Scientist: The target is an AbrB family transcriptional regulator from Thermoproteaceae: MGEEEGRRRSRSVDVEGELSKLPVDVSREDDELVVKVGKGRRLPEDEFRNTISKLKRMGFKFDPDTKTWRKRT

The starting antibody Fv is: VH: QLQLQESGPGLVKPSETLTLTCTVSGGSISGLFDLWVWIRQPPGKGLEWIGHIDHLGDADYNPSLKSRVTVSVDTSKNQFSLKLNSVAATDTALYYCAREDYWRKPSAFDIWGQGTLVTVSS VL: QSALTQPASVSGSPGQSITISCTGTSSNIGGRSSISWYQQHPGKAPELMIYKVSERPSGVSDRFSGSKSGNTASLTISGLQAEDEADYYCSSLASNGRTVFGGGTKLTVL

Backbone model:
């Protein structure tokens, strides 16, 4: 059942699959996915800009207090 | 040097749509961490955040206005715009556009237009 | 009603220090660091004086300082001068990602 649901979700937006391709750490806090960019290191500017642009397009909103990108699930 | 200038009608009739445009000059509207902001101030009253938009078209709005407001961006013209539907006398205000760099100075509007007064009157 | 509460007015004499308060909740002040202050002279656009609670933009006098304790942010102006007479607004980026403003404070220099 989970594999069929996962494939149906991949047609709309496969957020987890897209996140796995990015240089980010992902966690969950309550009803939010929480993303930290860089995996603890400074990214090259082009990679950083590309990562941020993709997070924005996936519907993540930036919280500057924590420097994390967040999306309600 | 980045500058913002509001333009649009100074008088709008009740129930009609207010449309304002902010022109960005001396820099690009397409900055990765720039938010382009609308703020208003009724005569003799305080500041009210209306909403913002980034260069990709991702917008957010004040919940009290969300049902009537749309902000849009046109990167080819280096402009962003405000539409406020079904205006009433309480929408009479000085309307400002502003810039926020949400990475370095979150919720800090460091560049403002001079403001444009909009009066809602029959 | 503003989400952030400021006194309607404060006053001081030249050379004194005054403090303007901005009180909210944990969701918009106490738990937040994206807090700003603006000065507005009559007929002019607001000018950013403080951001991130206590940071001054380039060109802003060090007579202006910001702080926060609990759910109250404060703007302090030392060495008060006639040109400091203006309206002052606080703002915050609340936990819901949206900006809210205080109701404003009129500073009179006596």
């Amino acid at each position: 059942m989970g594999e069929e649901e996962g494939r149906r979700r991949s047609r709309s937006v496969d957020v987890e699959g897209e996140l796995s391709k990015l240089p980010v750490d992902v966690s969950r806090e309550d009803d939010e996915l929480v993303v930290k960019v860089g995996k603890g290191r400074r990214l090259p500017e082009d990679e950083f800009r590309n990562t941020i642009s993709k997070l924005k397009r996936m519907g993540f909103k930036f919280d500057p207090d924590t420097k994390t990108w967040r999306k309600r699930t | 040097q980045l500058q913002l200038q509001e333009s649009g009608p100074g008088l709008v009739k009740p129930s009609e749509t207010l449309t304002l445009t902010c022109t960005v000059s001396g820099g690009s509207i397409s900055g990765l961490f720039d938010l382009w902001v609308w703020i208003r101030q009724p005569p003799g009253k305080g500041l009210e955040w209306i909403g913002h938009i980034d260069h990709l078209g991702d917008a957010d709005y004040n919940p009290s206005l969300k049902s009537r407001v749309t902000v849009s961006v046109d990167t080819s013209k280096n402009q962003f715009s405000l539409k406020l539907n079904s205006v009433a006398a309480t929408d009479t205000a000085l309307y400002y556009c502003a810039r926020e760099d949400y990475w370095r100075k979150p919720s800090a509007f460091d560049i403002w237009g001079q403001g444009t007064l909009v009066t809602v009157s029959s | 009603q503003s989400a952030l509460t400021q006194p309607a007015s404060v006053s001081g004499s030249p050379g004194q220090s005054i403090t303007i308060s901005c009180t909210g909740t944990s969701s918009n002040i106490g738990g937040r660091s994206s807090i700003s202050w603006y000065q507005q002279h009559p007929g002019k656009a607001p000018e950013l004086m403080i951001y991130k609670v206590s940071e001054r933009p380039s060109g802003v006098s060090d007579r202006f300082s910001g702080s926060k304790s609990g759910n109250t942010a404060s703007l302090t102006i030392s060495g008060l001068q006639a040109e400091d007479e203006a309206d002052y607004y606080c703002s915050s980026l609340a936990s819901n990602g949206r900006t809210v403003f205080g109701g404003g404070t009129k500073l009179t220099v006596l």

Colleague: All structures and binding outcomes here are computed, not measured.

Scientist: I number each chain sequentially, with H: and L: for the binder's heavy and light chains and no prefix for the target. Does the binder bind better with H:L32V?

Colleague: No, it is predicted to bind about the same, so leucine stays. In CDR-H1, either side chain rests against Arg49 and Ile52 on the target's helix, while the backbone hydrogen-bonds to Lys56. The shorter valine apparently suffices.

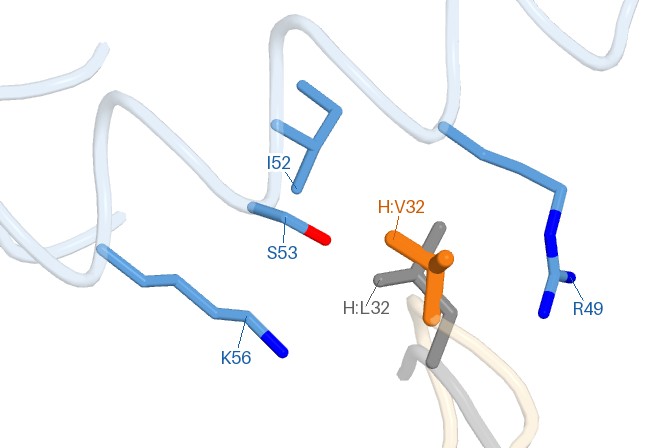
H:L32V beside Arg49, Ile52 and Lys56, with the old side chain gray, the new one orange and target residues blue. Throughout, dashed lines are the polar contacts of just the one model drawn; the text goes by what most predictions agree on, which may be fewer bonds.

Scientist: Does the L:G97Y variant bind more tightly than the starting design?

Colleague: Yes, more tightly in the prediction, and it becomes the working design. L:Gly97 in CDR-L3 has no lasting contact, whereas tyrosine lies against Lys61 and Asp63 on a target strand. Its ring probably covers surface that glycine cannot reach.

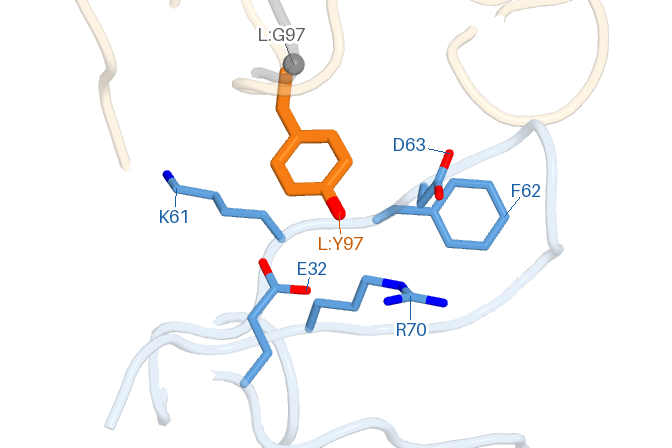
L:G97Y near Lys61, Phe62 and Asp63.

Scientist: After H:L32I+H:W103Y, how well does it bind?

Colleague: About as well as before, by prediction, so neither edit is kept. Isoleucine preserves leucine's contacts. In CDR-H3, tyrosine loses tryptophan's contact with Phe48 but still meets Phe62 and Lys67 and keeps the backbone hydrogen bond to Lys67. A smaller aromatic ring seems adequate.

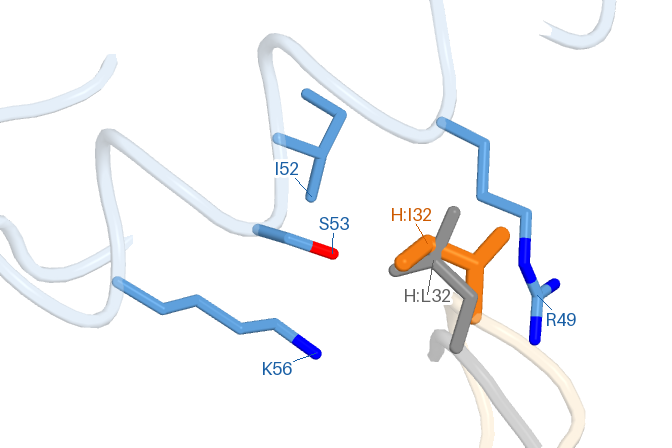
H:L32I beside Arg49, Ile52 and Lys56.

Scientist: Does it bind better with H:Y102D?

Colleague: No, predicted binding is about the same, and the working design is unchanged. H:Tyr102 in CDR-H3 hydrogen-bonds to Lys56 and touches Phe62 and Trp69; aspartate sits against Phe62 and Pro64. H:Phe33 gains Phe62 and Trp69, which may compensate for the missing ring, and the Phe48 contact passes from H:Trp103 to H:Leu32.

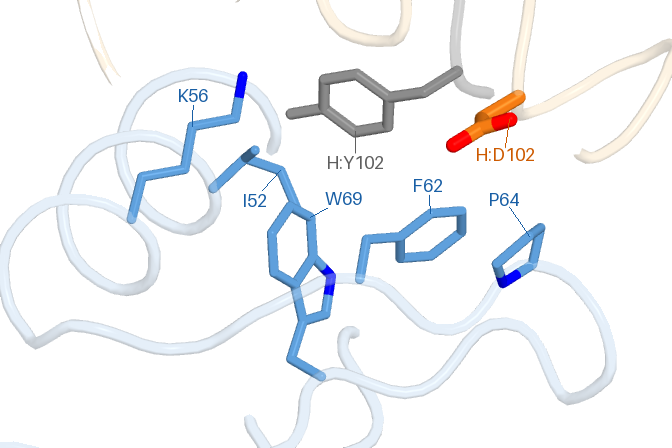
H:Y102D among Lys56, Phe62, Pro64 and Trp69.

Scientist: Does H:F109L+L:S33L bind more tightly than the working design?

Colleague: Yes, it is modelled as tighter, and both edits carry forward. In CDR-L1, L:Leu33 trades serine's side-chain hydrogen bond to Asp65 for packing against that loop residue, keeping the backbone bond. Position H:109 in CDR-H3 has no stable target contact either way, and H:Tyr102 loses Trp69. The new packing may help, as may an indirect effect of H:Leu109, but I cannot separate them.

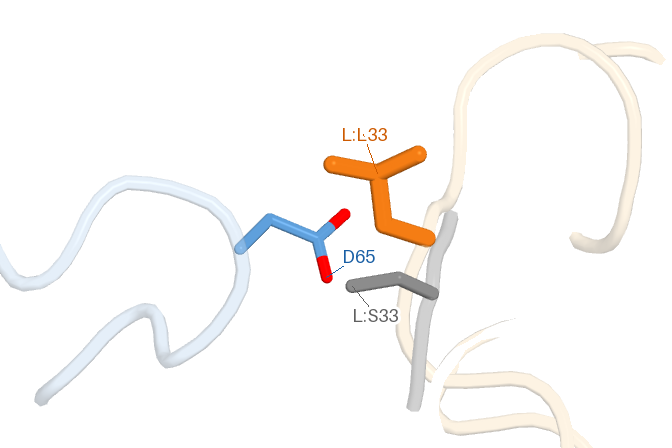
L:S33L beside Asp65.

Scientist: How well does it bind after H:L32Y+H:W103E?

Colleague: Less well than before, the prediction says, so both are dropped. H:Tyr32 keeps Arg49 and the backbone bond to Lys56 but loses Phe48 and Ile52. H:Glu103 only grazes Phe62 and Lys67, without the backbone bond. H:Phe33 also loses Ile52, and L:Arg32 stops packing against Asp65. More polar side chains probably suit this largely hydrophobic patch poorly, though either edit could be responsible.

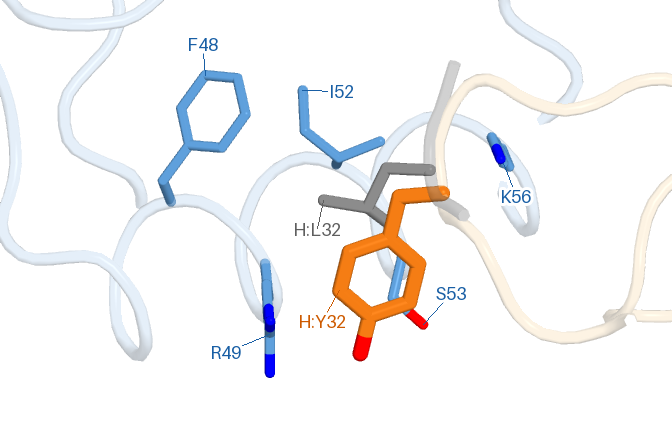
H:L32Y near Phe48, Arg49, Ile52 and Lys56.

Scientist: Is binding better with H:S107G?

Colleague: No, it is predicted to be worse, and serine stays. Neither residue at this CDR-H3 position contacts the target consistently, so the contacts don't explain the loss.

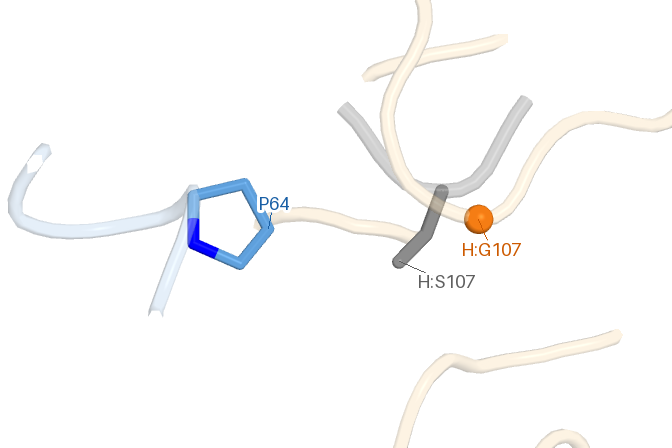
H:S107G near Pro64.

Scientist: Does H:L56W+L:R32Y bind more tightly than the working design?

Colleague: No, about as tightly in the model, so neither is adopted. In CDR-H2, H:Leu56 touches only Lys56, while tryptophan also covers Arg49, Ile52 and Ser53. Arg49 gains hydrogen bonds with H:His55 and the H:Ser30 backbone, and Lys56 a salt bridge with H:Asp58. However, L:Arg32 in CDR-L1 forms salt bridges with Asp63 and Asp65, whereas tyrosine merely brushes Asp65. The backbone bonds from H:Leu32 to Lys56 and L:Ser34 to Asp65 also go, as does H:Phe33's contact with Ile52. Gains and losses may cancel.

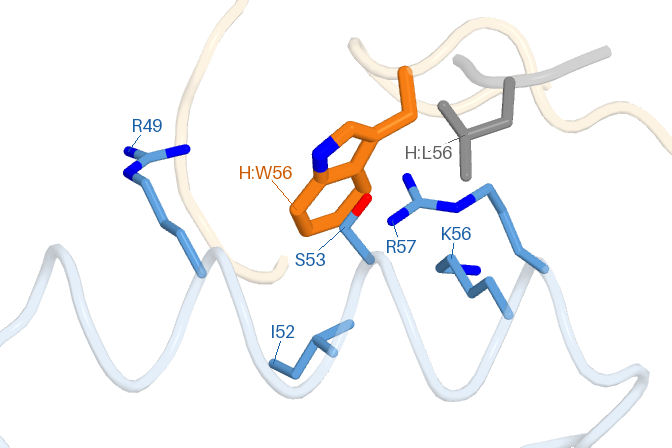
H:L56W alongside Arg49, Ile52, Ser53 and Lys56.

Scientist: After H:S107I+L:S34K, how well does it bind?

Colleague: Far less well, by prediction, and both are discarded. L:Ser34 in CDR-L1 hydrogen-bonds to Asp65 through both backbone and side chain. Lysine may be too long for that arrangement despite its complementary charge, or isoleucine may crowd CDR-H3. The variant cannot be placed reliably on the target, so these remain guesses.

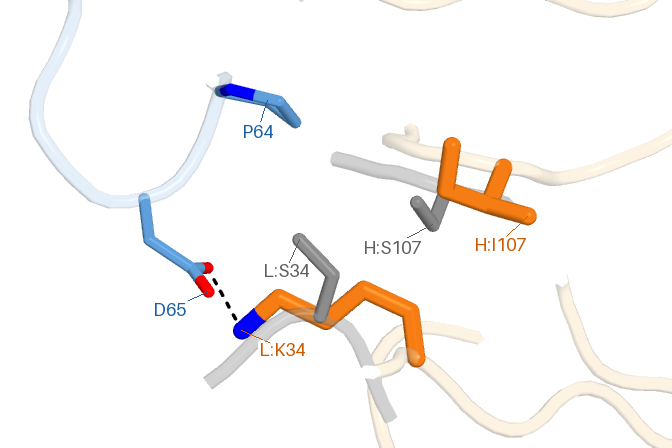
L:S34K and H:S107I near Pro64 and Asp65.

Scientist: Does it bind better with H:F33I+L:Y97R?

Colleague: No, predicted binding is far worse, so neither is kept. In the working design, H:Phe33 of CDR-H1 nestles among Phe48, Ile52, Phe62 and Trp69; isoleucine holds none of them. L:Arg97 retains Lys61 and Asp63 and adds a hydrogen bond to the Phe62 backbone, while H:Tyr102 regains Trp69. But L:Arg32 loses its Asp63 salt bridge, and both it and L:Leu33 stop packing against Asp65. Vacating the hydrophobic cluster is a plausible cause, though neither edit is isolated.

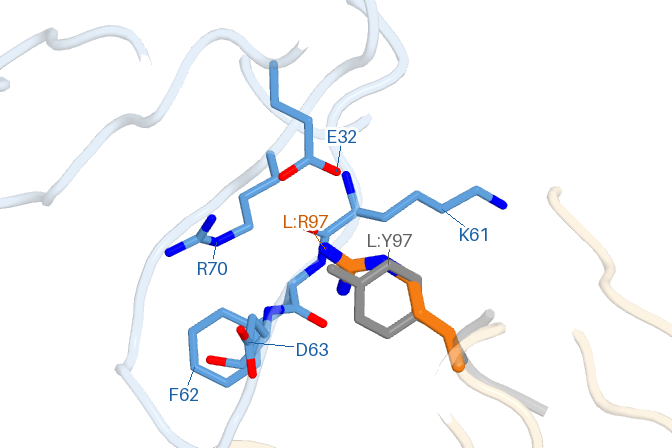
L:Y97R near Lys61, Phe62 and Asp63.

Scientist: Does the L:Y97T variant bind more tightly than the working design?

Colleague: No, far less tightly in the prediction, so tyrosine stays. Threonine loses the contacts with Lys61 and Asp63, and L:Arg32 no longer packs against Asp65. Like glycine, it seems too short to reach the strand.

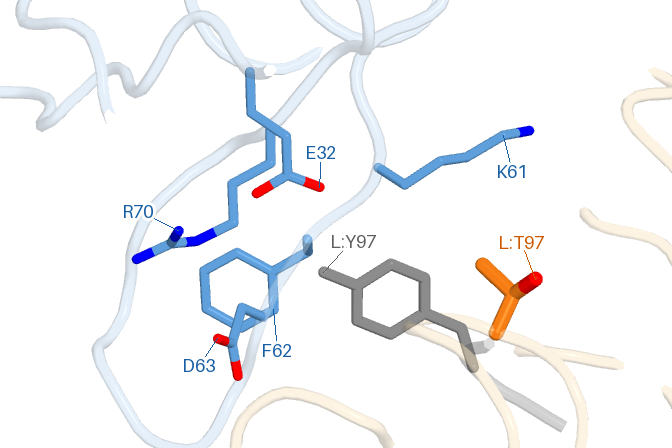
L:Y97T near Lys61, Phe62 and Asp63.

Scientist: How well does it bind after H:L32V+L:R32K?

Colleague: It is expected to bind far less well, and both are dropped. No dependable bound structure emerges, so the new contacts are unknown. Valine alone is tolerated in the starting design, which points suspicion at replacing the arginine that bridges Asp63 and Asp65.

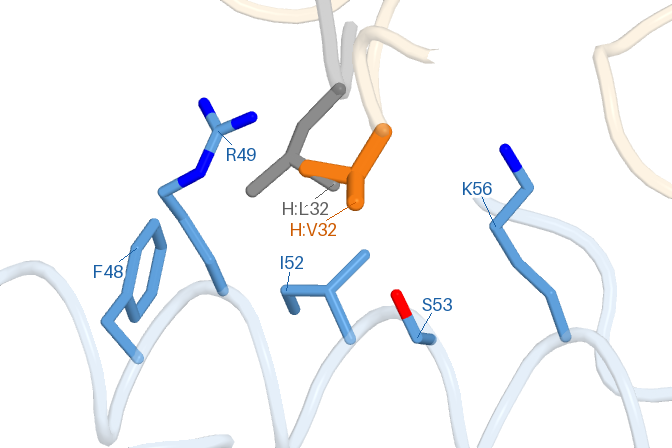
H:L32V near Phe48, Arg49, Ile52 and Lys56.

Scientist: Is binding better with H:L32F+L:R32K?

Colleague: No, it is computed to be far worse, and the working design stands. H:Phe32 exchanges Phe48 for Ser53, and H:Tyr102 picks up Lys56 and Trp69. L:Lys32 touches Asp65 but forms neither salt bridge. Arginine's broad guanidinium group can span two carboxylates more readily than lysine's amine, so charge alone may be insufficient. The phenylalanine could also contribute.

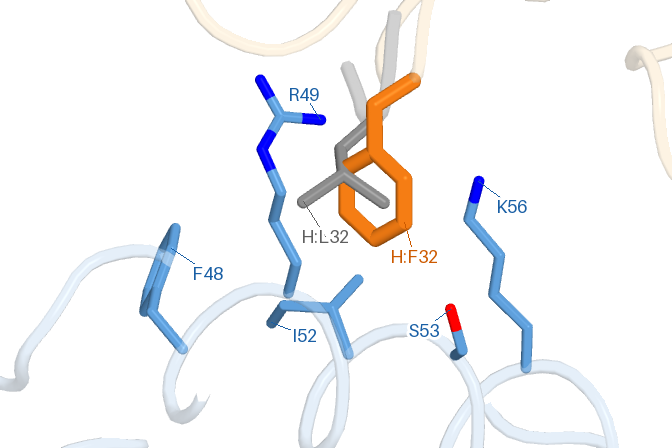
H:L32F beside Phe48, Arg49, Ile52 and Ser53.

Scientist: Does the H:S30G variant bind more tightly?

Colleague: No, about as tightly by prediction, so serine remains. Both residues only skim Arg49 from CDR-H1, suggesting this side chain contributes little.

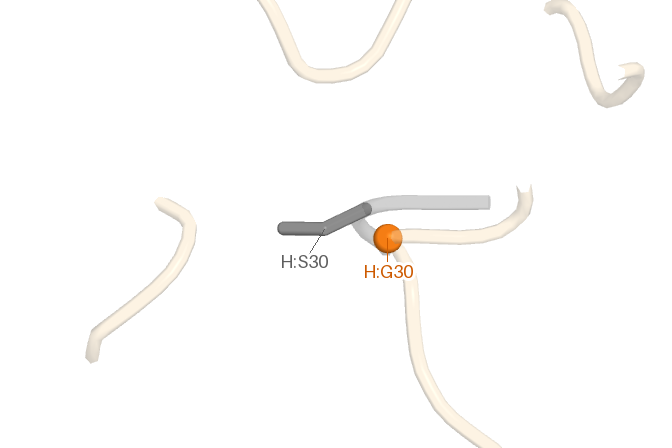
H:S30G, with no target residue close enough to be drawn.

Scientist: After H:Y102W+L:R32K, how well does it bind?

Colleague: Far less well, according to the prediction, and neither is kept. In the working design, H:Tyr102 lies against Phe62 and Pro64, but this variant's placement is too uncertain to compare. Tryptophan may be too bulky, although the three designs containing L:R32K all fare badly, making that edit the common suspect.

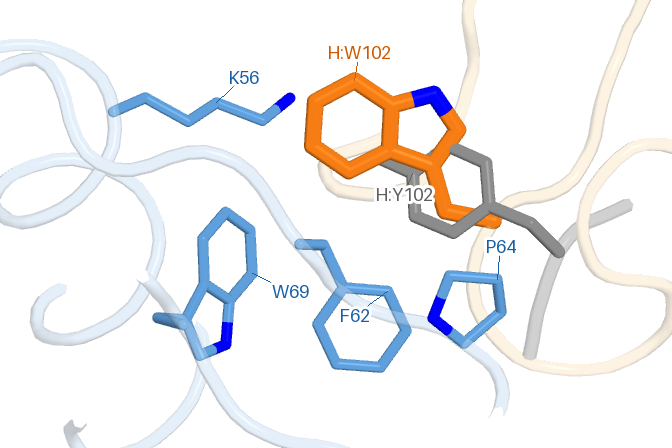
H:Y102W among Lys56, Phe62, Pro64 and Trp69.

Scientist: Does it bind better with H:Y102D+H:S107G?

Colleague: Yes, predicted binding is better, and both join the working design. H:Asp102 keeps the contacts with Phe62 and Pro64, and H:Gly107 just brushes Pro64, which hardly explains the gain. Glycine alone is unfavorable, and aspartate alone is neutral in an earlier working design, so their effects appear to depend on context. Perhaps glycine's flexibility helps the loop only alongside the smaller aspartate.

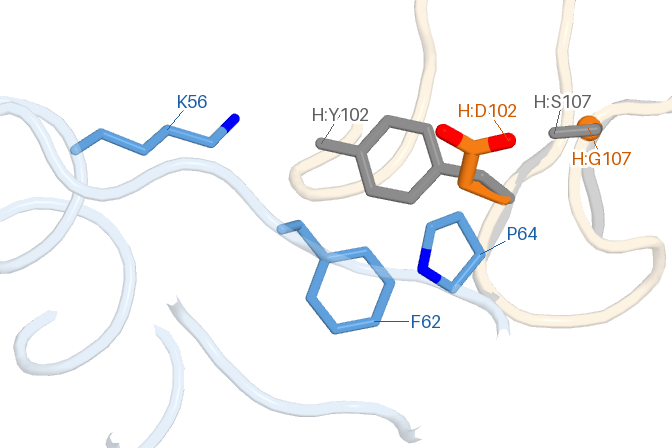
H:Y102D and H:S107G near Lys56, Phe62 and Pro64.

Scientist: Does H:F33W+H:D102F bind more tightly than that working design?

Colleague: No, far less tightly in the model, so both are discarded. H:Trp33 still meets Phe48, Ile52, Phe62 and Trp69, and H:Phe102 still meets Phe62 and Pro64. The contacts therefore offer no explanation, though two enlarged side chains might crowd each other around Phe62.

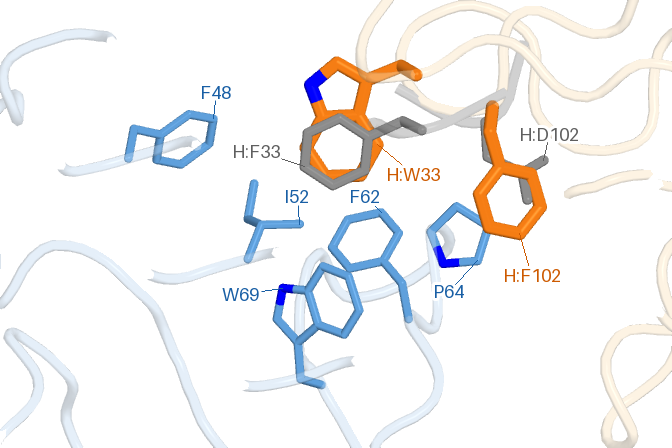
H:F33W and H:D102F among Phe48, Ile52, Phe62, Pro64 and Trp69.

Scientist: How well does it bind after L:R32N?

Colleague: It is predicted to bind far less well, so arginine stays. The complex is too uncertain to describe, but short, neutral asparagine cannot form salt bridges with Asp63 and Asp65. As a lone edit, this gives the most direct evidence that L:Arg32 matters.

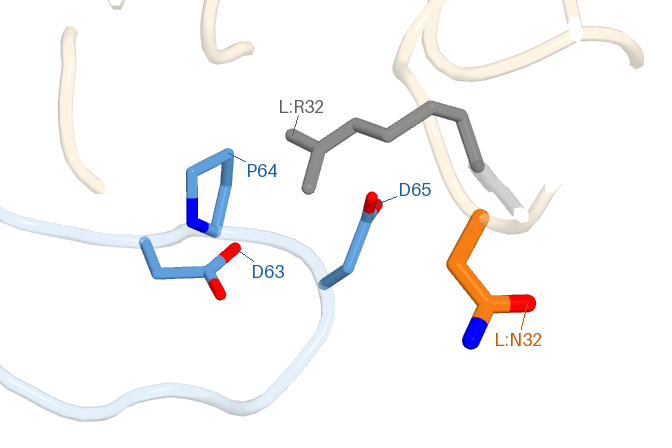
L:R32N near Asp63, Pro64 and Asp65.

Scientist: Which design ranks best overall?

Colleague: The one carrying H:Y102D+H:S107G+H:F109L+L:S33L+L:G97Y. It is predicted to bind far better than the start, with a confidently modelled interface.

Its sequence is: VH: QLQLQESGPGLVKPSETLTLTCTVSGGSISGLFDLWVWIRQPPGKGLEWIGHIDHLGDADYNPSLKSRVTVSVDTSKNQFSLKLNSVAATDTALYYCAREDDWRKPGALDIWGQGTLVTVSS VL: QSALTQPASVSGSPGQSITISCTGTSSNIGGRLSISWYQQHPGKAPELMIYKVSERPSGVSDRFSGSKSGNTASLTISGLQAEDEADYYCSSLASNYRTVFGGGTKLTVL

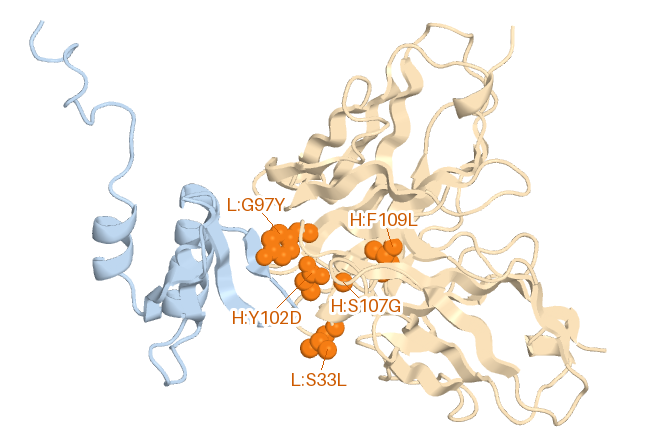
The whole final complex, with the target pale blue, the binder pale orange and side chains that differ from the start as orange spheres.

Scientist: What does this target want from a binder?

Colleague: Around the acidic Asp63 and Asp65, the predictions favor arginine at L:32 to bridge both, supported by leucine at L:33 and a small hydrogen-bonding serine at L:34. They also favor a side chain as large as tyrosine at L:97, reaching Lys61 and Asp63.

For the hydrophobic cluster of Phe48, Ile52, Phe62 and Trp69, they favor phenylalanine at H:33, flanked by an aliphatic residue at H:32 and an aromatic one at H:103. H:Asp54 pairs with Lys56, while H:Pro106 and L:Leu93 rest against Pro64, though none of these three is varied. In CDR-H3, H:Asp102 and H:Gly107 are favored together.

The predictions disfavor replacing L:Arg32, shortening L:Tyr97, or introducing H:Gly107 alone. With less certainty, since the evidence comes from paired edits, they also argue against lysine at L:32 or L:34, aromatic rings at H:32, isoleucine or tryptophan at H:33, glutamate at H:103 and isoleucine at H:107.